# Designing a Minibinder for a Pseudomonadota Zinc-Finger Protein

The target is a zinc-finger-containing protein from Pseudomonadota, and the sequence shown may be just one domain of it.

Target sequence: MSKLQTNSQAVPPPNQFWNGTTAICAYCRAPAKLTDFGGERYPYRKDFGLLWVCPRCPDTFVGCHPNTVLPLGRTANKELREAKKAAHEAFDPLWRGKIAIEGCRPHKARKLGYTWLAGRLGIHVDQCHIGWFDIDQCQRVVDVCTPYLRKVA

Starting minibinder, the first template: GNEDKKPASPENLAKFRKMVDEIEAEAKKVGGSPELLALIEAAKNAKNMAQLFEDFATFRASLKAKGKKPTEKDKEIAYKLFYAGVVYFLFKQ

Predicted starting complex, target first:
């Protein structure tokens, strides 16, 4: 397993699934293990980089932000990963449209998108990150975004 | 992304093209810009979301070359076209 490398200035604040140094399994609460390609329980046959893998729950993991060990969100089983995918598929077009039509810079477009989404979900923008959502929250994203898109189709 | 290049089913492509025709009629009715009408014309030949993105890039480039930004009318219609692409090229219906 590759040696863990962290930057303490980039570490996100602790929450119930990240204690500041280690991802905590969303299902069993065991500390997840930072796992490199070919490591025990690594879920892919290709090298998709470092993953936080639950040592107990089957097929339960989350990836890291590029060139970091910081988790992209809570550890997810297959069902939650599919829910996150559906949420992204429903939400991401809304801010991608600002890029395509108005030439908005990608990071600004995404920030504006999440600000809008937080308002629709009734949560603070700091809490509005699909990667950290549970299945119910992911479904709410789909429910909020899909009818908006369907008005034009 | 790889999802943008996936070909639409024949059914979804037909639905998209019907929607493009309706969007064109609206654009002409409200006096859409030449750049918007060119975008809609190009979109008639799009077969996937990646091609539609290229059409939007051409639209922005044509406005930039003239020192222009999309009008509010053009943006409203352009968003309808973009979201039609999302619905019929990316979502399963």
């Amino acid at each position: 397993m590759s040696k863990l490398q962290t930057n303490s200035q980039a570490v996100p604040p602790p929450n119930q699934f990240w204690n500041g140094t280690t991802a905590i399994c969303a299902y069993c609460r065991a500390p997840a293990k930072l796992t490199d390609f070919g490591g025990e329980r690594y879920p892919y046959r290709k090298d998709f980089g470092l993953l936080w893998v639950c040592p107990r729950c089957p097929d339960t993991f989350v990836g890291c932000h590029p060139n970091t060990v910081l988790p992209l969100g809570r550890t997810a089983n297959k069902e939650l990963r599919e829910a996150k995918k559906a949420a992204h598929e429903a939400f991401d077009p809304l801010w991608r449209g600002k890029i395509a039509i108005e030439g908005c810079r990608p990071h600004k477009a995404r920030k504006l998108g999440y600000t809008w989404l937080a308002g629709r979900l009734g949560i603070h923008v700091d809490q509005c990150h699909i990667g950290w959502f549970d299945i119910d929250q992911c479904q709410r994203v789909v429910d909020v975004c899909t009818p908006y898109l369907r008005k034009v189709a | 992304g790889n999802e943008d290049k996936k070909p639409a089913s024949p059914e979804n492509l037909a639905k998209f093209r019907k929607m493009v025709d309706e969007i064109e009629a609206e654009a002409k009715k409200v006096g859409g810009s030449p750049e918007l009408l060119a975008l809609i014309e190009a979109a008639k030949n799009a077969k996937n979301m990646a091609q539609l993105f290229e059409d939007f890039a051409t639209f922005r480039a044509s406005l930039k070359a003239k020192g222009k930004k999309p009008t509010e009318k053009d943006k409203e219609i352009a968003y309808k076209l973009f979201y039609a692409g999302v619905v019929y090229f990316l979502f399963k219906q």

Every structure and binding effect described here is a computer prediction; nothing has been measured in the laboratory.

## Helix 3 and Phe82 around the target's Ala100

Problem: Can helix 3 trade its arginine for an aromatic ring? The first candidate carries F59G/R60F. In the template, binder Phe59 only grazes target Ile101, while Arg60 hydrogen-bonds to the backbone of Ala100 and lies against Ala100 and Ile101.

Solution: The pair is far inferior by the score, and the template stays. The model finds no reliable placement for this candidate, so there are no new contacts to read. A plausible factor is that phenylalanine cannot replace arginine's side-chain hydrogen bond, but the swaps were not separated.

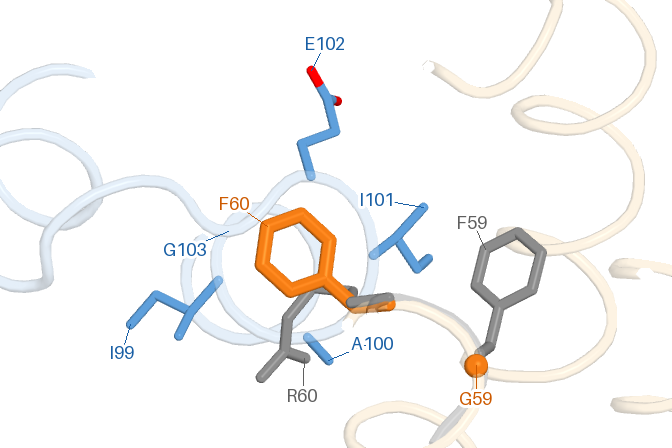
R60F and F59G near target Ile99 to Gly103, laid onto the earlier pose, with the old side chains gray, the new ones orange and the target's residues blue. Each close-up shows one of several predicted models, with close polar atoms joined by dashes; the text counts only contacts that most of the models share.

Problem: Would a flexible, uncharged side chain serve better at 60? This candidate is R60M/F82T. Arg60 has the contacts just described, and Phe82 on helix 4 covers target Arg96, Gly97, Ala100 and Ile101.

Solution: It is inferior by the score, so the template is kept. The binder settles in a different pose, where Met60 meets Val152 and Thr82 makes only slight contact with Tyr148 and Lys151. Threonine is much smaller than phenylalanine, which probably costs buried surface, though either swap could be to blame.

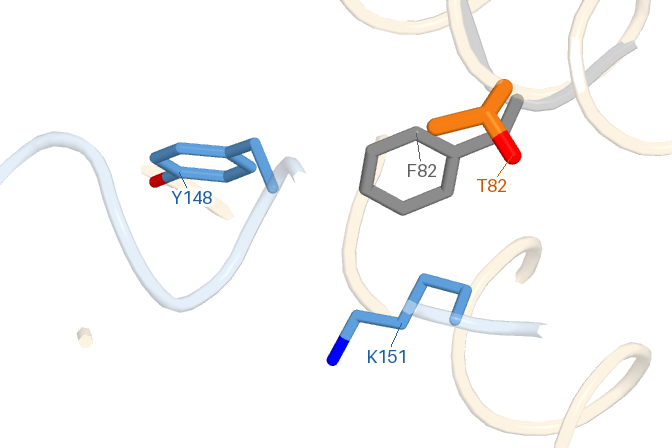
F82T near target Tyr148 and Lys151, with the old binder laid onto the new pose.

Problem: What if position 82 stays greasy but loses its ring? The candidate is R60F/K80W/F82I. Besides the roles of Arg60 and Phe82, Lys80 rests its chain against target Val152.

Solution: This one is far inferior by the score, and the template is unchanged. No dependable pose emerges. Isoleucine keeps the hydrophobic character of position 82 but not the flat ring, which may matter; with three swaps at once, that remains a guess.

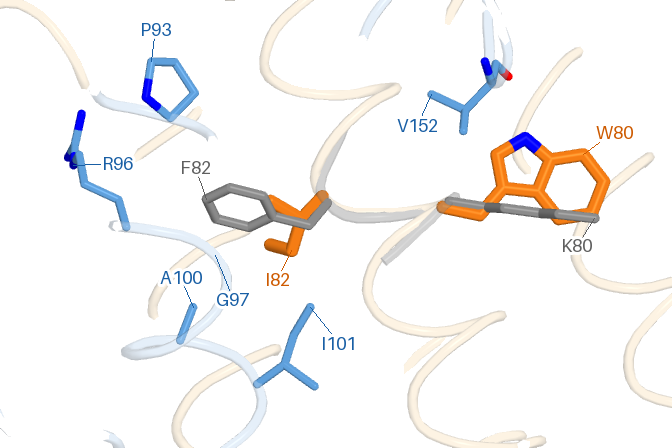
F82I and K80W near target Pro93, Arg96, Gly97, Ala100, Ile101 and Val152, laid onto the earlier pose.

## The outer contacts at 19 and 91

Problem: Do the hydrophobic residues at the edges need to be hydrophobic? The candidate is M19Q/F91R. Met19 on helix 1 sits against target Ala153, and Phe91 near the end of helix 4 covers Glu89 and Leu149.

Solution: The pair is superior by the score, and both swaps carry forward into a new template. Gln19 and Arg91 touch their surroundings only lightly, Arg91 reaching Glu89, Thr146 and Leu149. Elsewhere, Arg60 gains a hydrogen bond to the backbone of Ile99. Arginine's positive charge near Glu89 is a likely asset, but the two swaps share the credit.

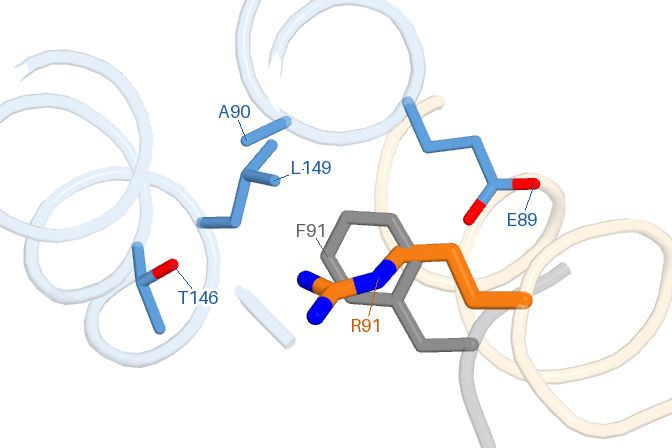
F91R near target Glu89, Ala90, Thr146 and Leu149.

## Across helices 3 and 4

Problem: Can Phe53 become charged? The candidate is F53R/F59Y. Phe53 lies against target Ile99 and Ala100; Phe59 still just brushes Ile101.

Solution: It is inferior by the score, and the template stands. Arg53 finds no lasting partner on the target, and Tyr59 touches as lightly as before. The salt bridge between binder Asp4 and target Arg96 also disappears. A positive charge is probably a poor stand-in for a ring beside Ile99 and Ala100, with Arg96 close by.

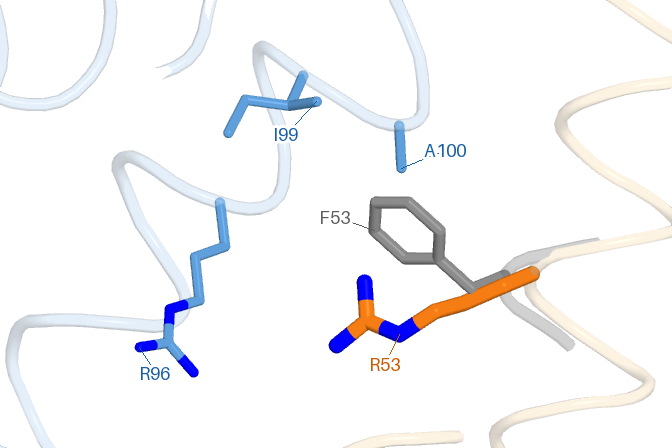
F53R near target Arg96, Ile99 and Ala100.

Problem: Does a ring at 80 make up for losing one at 82? The candidate is R60M/K80F/F82T. In the current template, Arg60 hydrogen-bonds to the backbone of Ile99 and Ala100, Lys80 contacts Val152, and Phe82 spans Pro93, Arg96, Gly97, Ala100 and Ile101.

Solution: The result is far inferior by the score; the template is retained. The model cannot place the candidate with confidence. Phe82 and Arg60 together supply many contacts that smaller or uncharged replacements would struggle to restore, though the trio cannot be untangled.

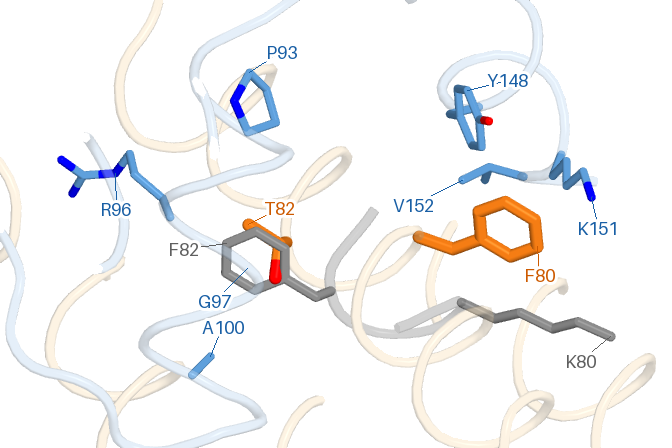
F82T and K80F near target Pro93, Arg96, Gly97, Ala100, Tyr148, Lys151 and Val152.

Problem: Is there room for a large ring at 78? A78W is tested alone. Ala78, on helix 4, sits directly against target Ile101.

Solution: The swap is predicted to be harmful, by a large margin, and Ala78 stays. No trustworthy pose is found. Since this is the only change, the cost belongs to the tryptophan, most likely because its bulk does not fit where alanine sits close to the target.

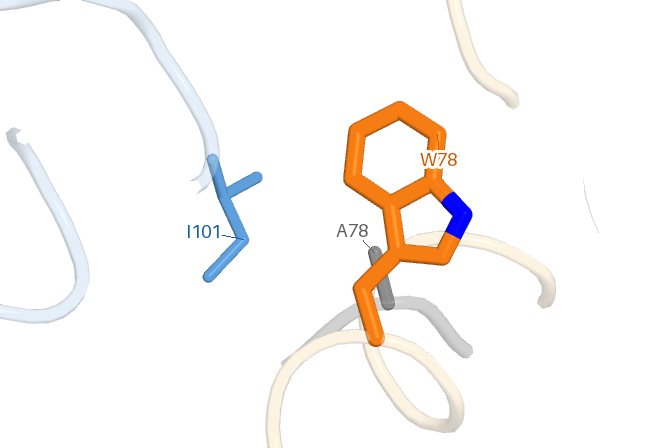
A78W near target Ile101.

Problem: What does a hydroxyl do at 59? F59Y now appears by itself, at a residue that only skims Ile101.

Solution: It is predicted to be harmless, with a score about level with the template, which is kept. Tyr59 holds no steady contact, so little was at stake. This also suggests that F53R brought most of the penalty when the two swaps were paired on this same template.

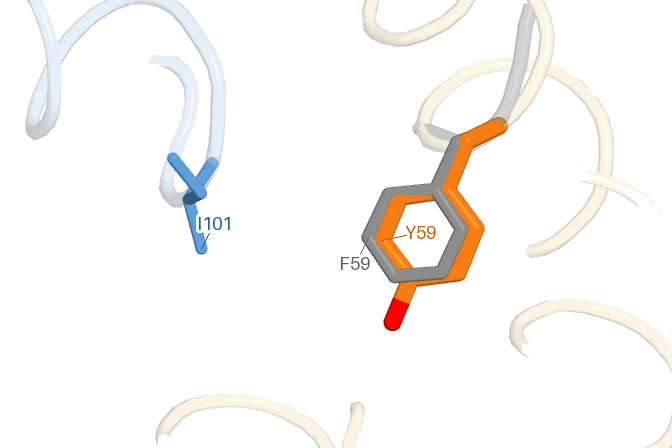
F59Y near target Ile101.

## Helix 4 beside Val152 and Ala153

Problem: Could a bigger residue at 84 pick up more of the target's chain end? A84W is the only swap. Ala84 makes slight contact with target Ala153.

Solution: The candidate is inferior by the score, and the template remains. Trp84 does gain firm contact with Ala153, but the Asp4 salt bridge to Arg96, Arg60's hydrogen bond to the Ile99 backbone and Lys75's contact with Ile101 all vanish. The bulk may shift the binder enough to weaken its other contacts.

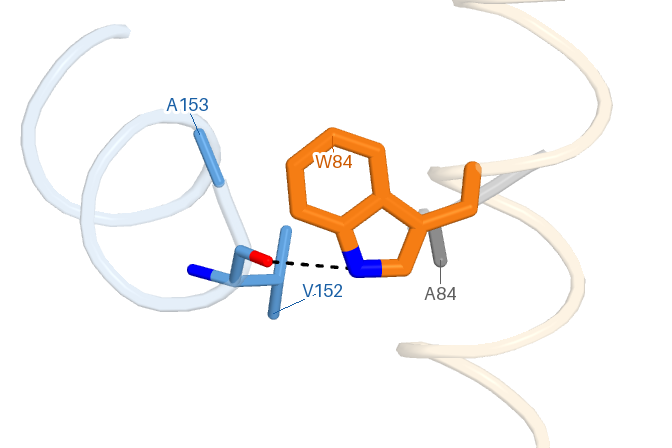
A84W near target Val152 and Ala153.

Problem: Does Tyr83 need its hydroxyl? Y83F removes just that group. Tyr83 rests against target Leu94, Tyr148, Leu149 and Val152.

Solution: The swap is predicted to be helpful, and Phe83 joins the template. The ring keeps Leu94, Leu149 and Val152, adds Pro93 and gives up Tyr148, while Lys80 loses its contact with Val152. A fully apolar ring probably suits these mostly hydrophobic neighbors better.

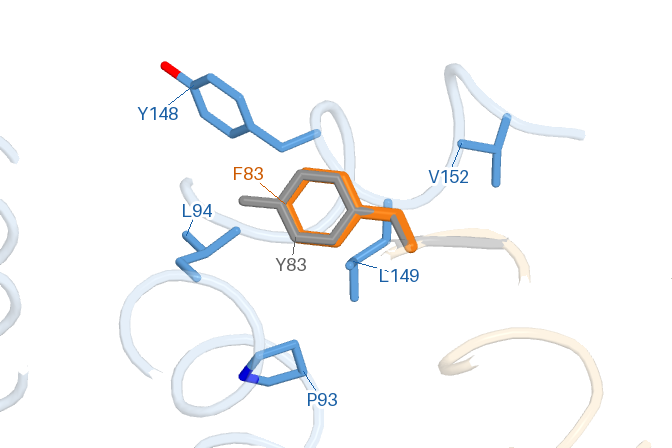
Y83F near target Pro93, Leu94, Tyr148, Leu149 and Val152.

Problem: Would a ring smaller than tryptophan be accepted at 84? A84F is tried alone, where Ala84 now grazes Val152.

Solution: It is inferior by the score, and alanine stays in the template. Phe84 makes fuller contact with Val152, yet Gln19 loses its hydrogen bond to that residue's backbone. As with tryptophan, added size buys local contact at a likely cost nearby.

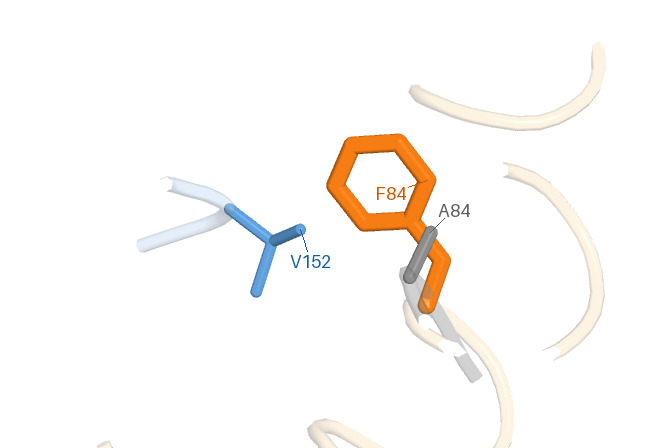
A84F near target Val152.

## The helix 4 face from Pro93 to Ile101

Problem: Can Phe82 take on a hydroxyl? The candidate is V20A/A78L/F82Y. Val20 has no steady target contact, Ala78 meets Ile101, and Phe82 covers Pro93, Arg96, Gly97, Ala100 and Ile101.

Solution: The trio scores about level with the template, which does not change. Tyr82 gains hydrogen bonds to the backbone of Pro93 and Gly97 but gives up Arg96. Leu78 still meets Ile101, Ala20 remains uninvolved, and Arg60 lets go of Ile101. Those gains and losses may roughly cancel.

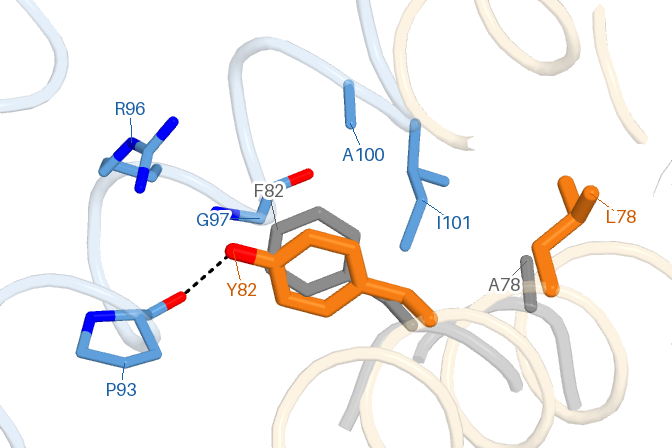
F82Y and A78L near target Pro93, Arg96, Gly97, Ala100 and Ile101.

Problem: How much aromatic surface does helix 4 need? The candidate is Y79L/F82Y/F83L. Tyr79 lies on Gly97 and Ile101 and hydrogen-bonds to Glu102; Phe82 keeps its broad contacts; Phe83 touches Pro93, Leu94, Leu149 and Val152.

Solution: The combination is superior by the score, and all three swaps enter the template. Leu79 keeps Ile101, Tyr82 keeps all its partners but Ile101, and Leu83 meets Pro93, Leu94, Tyr148 and Leu149. Lys75 now forms a salt bridge with Glu102, although Asp4 loses its own with Arg96. That new charge pairing may help offset Tyr79's lost hydrogen bond; no single swap can claim the gain.

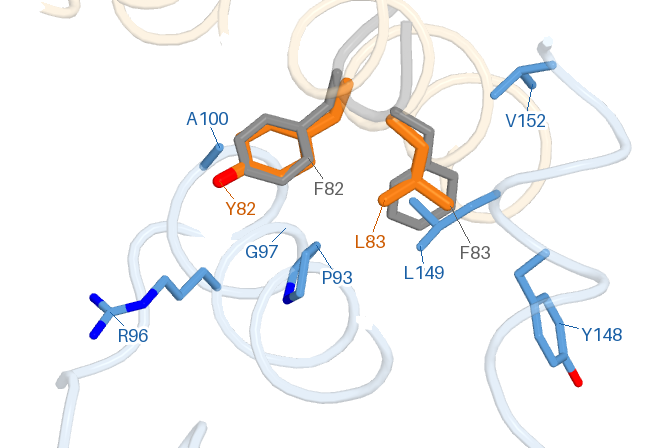
F83L and F82Y near target Pro93, Arg96, Gly97, Ala100, Tyr148, Leu149 and Val152.

## The loop before helix 4, and the far sides of helices 1 to 3

Problem: Is Pro70 replaceable? P70T changes one loop residue that lightly touches target Ile101 and Glu102.

Solution: It is predicted to be strongly harmful, and Pro70 stays. Thr70 barely reaches Ile101. Phe53 and Arg60 gain contacts around Ile99 and Ala100, but Lys75 loses its salt bridge with Glu102, Lys80 loses Val152 and Leu83 loses Pro93. Threonine lacks proline's rigid ring, so a looser loop is one possible cause.

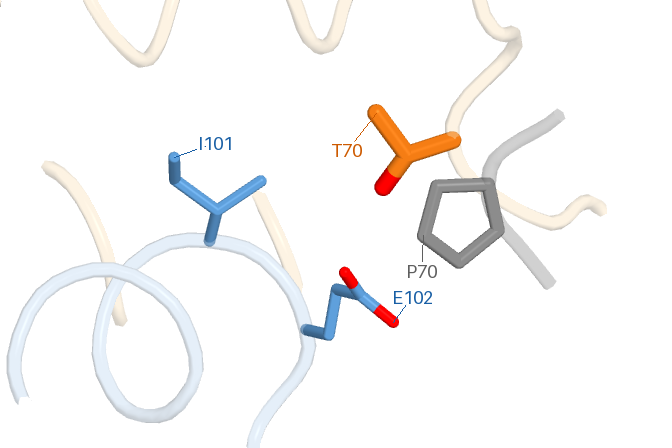
P70T near target Ile101 and Glu102.

Problem: Do swaps away from the target matter? The candidate is K29E/N45K/A78L. Lys29 and Asn45 have no steady target contact; Ala78 sits on Ile101.

Solution: It is far inferior by the score, so the template holds. Glu29 and Lys45 stay clear of the target, and Leu78 still meets Ile101. Asp4 regains its salt bridge with Arg96, but Lys75 loses Glu102 altogether. That lost charge pairing is a reasonable suspect, though the contacts do not show which swap is responsible.

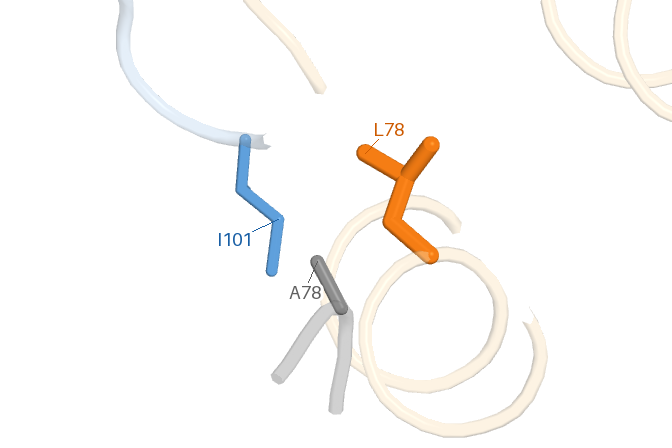
A78L near target Ile101.

Problem: Does leucine at 78 fare better with a different partner? The candidate is T58K/A78L, with Thr58 pointing at nothing on the target and Ala78 on Ile101.

Solution: Again the score is far inferior, and the template is untouched. Lys58 makes no steady contact, Leu78 keeps Ile101, and Lys75 once more loses Glu102. The repeated pattern casts doubt on A78L in this template, without proving it guilty.

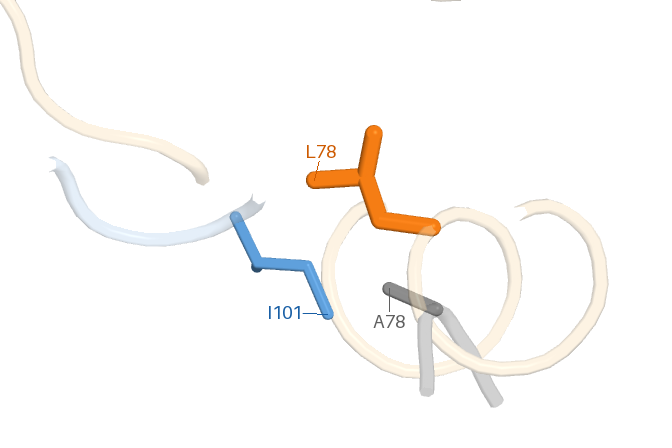
A78L near target Ile101, here in the candidate that also carries T58K.

## Positions 79 to 91 along helix 4

Problem: Can this face be trimmed and its charge reversed? The candidate is Y82T/A84G/R91E. Tyr82 covers Pro93, Arg96, Gly97 and Ala100, Ala84 touches Val152, and Arg91 contacts Glu89 and hydrogen-bonds to its backbone.

Solution: This is far inferior by the score, and the template survives. No reliable pose appears. Glutamate at 91 would put like charges near each other at Glu89, a likely handicap, but the other two swaps may contribute.

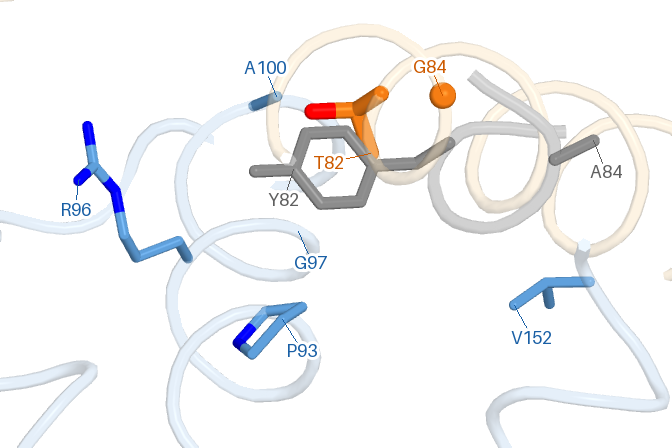
Y82T and A84G near target Pro93, Arg96, Gly97, Ala100 and Val152.

Problem: What if the side chain at 82 is removed altogether? The candidate is L79M/Y82G/A84G. Leu79 rests on Ile101, while Tyr82 and Ala84 have the contacts just given.

Solution: The candidate is far inferior by the score and is not carried forward. The model again gives no dependable placement. Glycine has no side chain to replace tyrosine's broad contact, and two glycines may also loosen the helix; the share of each swap is unknown.

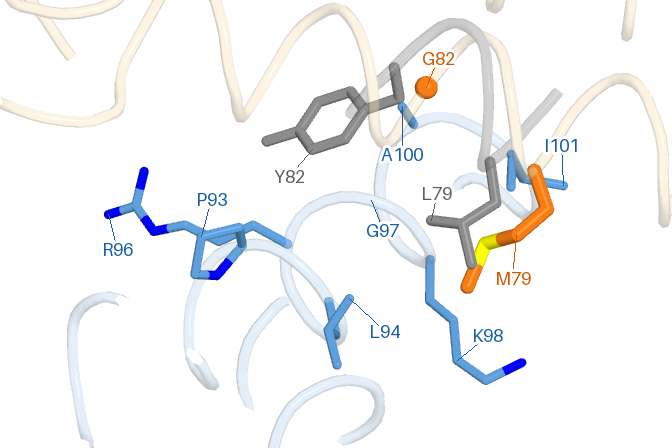
Y82G and L79M near target Pro93, Leu94, Arg96, Gly97, Lys98, Ala100 and Ile101.

## What this target wants from a binder

The overall best is the template made by Y79L/F82Y/F83L. Relative to the start it carries M19Q, Y79L, F82Y, Y83L and F91R, and it is far superior by the score.

Final design: GNEDKKPASPENLAKFRKQVDEIEAEAKKVGGSPELLALIEAAKNAKNMAQLFEDFATFRASLKAKGKKPTEKDKEIALKLYLAGVVYFLRKQ

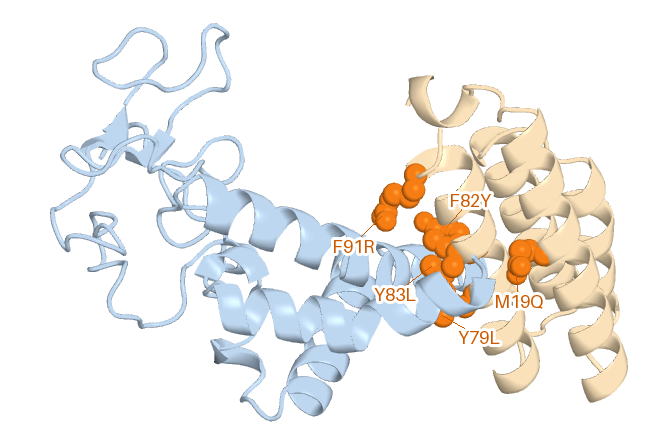
The whole final complex, with the target pale blue, the binder pale orange and the side chains that differ from the start as orange spheres.

The predictions favor a helix 4 that lies closely along the target. Position 82 seems to want a broad aromatic: phenylalanine and tyrosine both hold up, while isoleucine, threonine and glycine appear only in losing combinations. Position 83 wants an apolar side chain; phenylalanine beats tyrosine on its own, and leucine works within a successful trio. Leucine also serves at 79 in that trio.

Positions 78 and 84 favor alanine. Tryptophan at 78, and tryptophan or phenylalanine at 84, lose as single swaps, even when they add contact. Leucine at 78 gives mixed results in company.

Charge should match the target: lysine at 75 for Glu102, and arginine at 91 near Glu89. On helix 3, keeping Arg60 and an aromatic at 53 looks prudent, though their replacements were never tested alone. Position 59 tolerates tyrosine. Pro70 is best left in place, and even residues that do not touch the target deserve caution.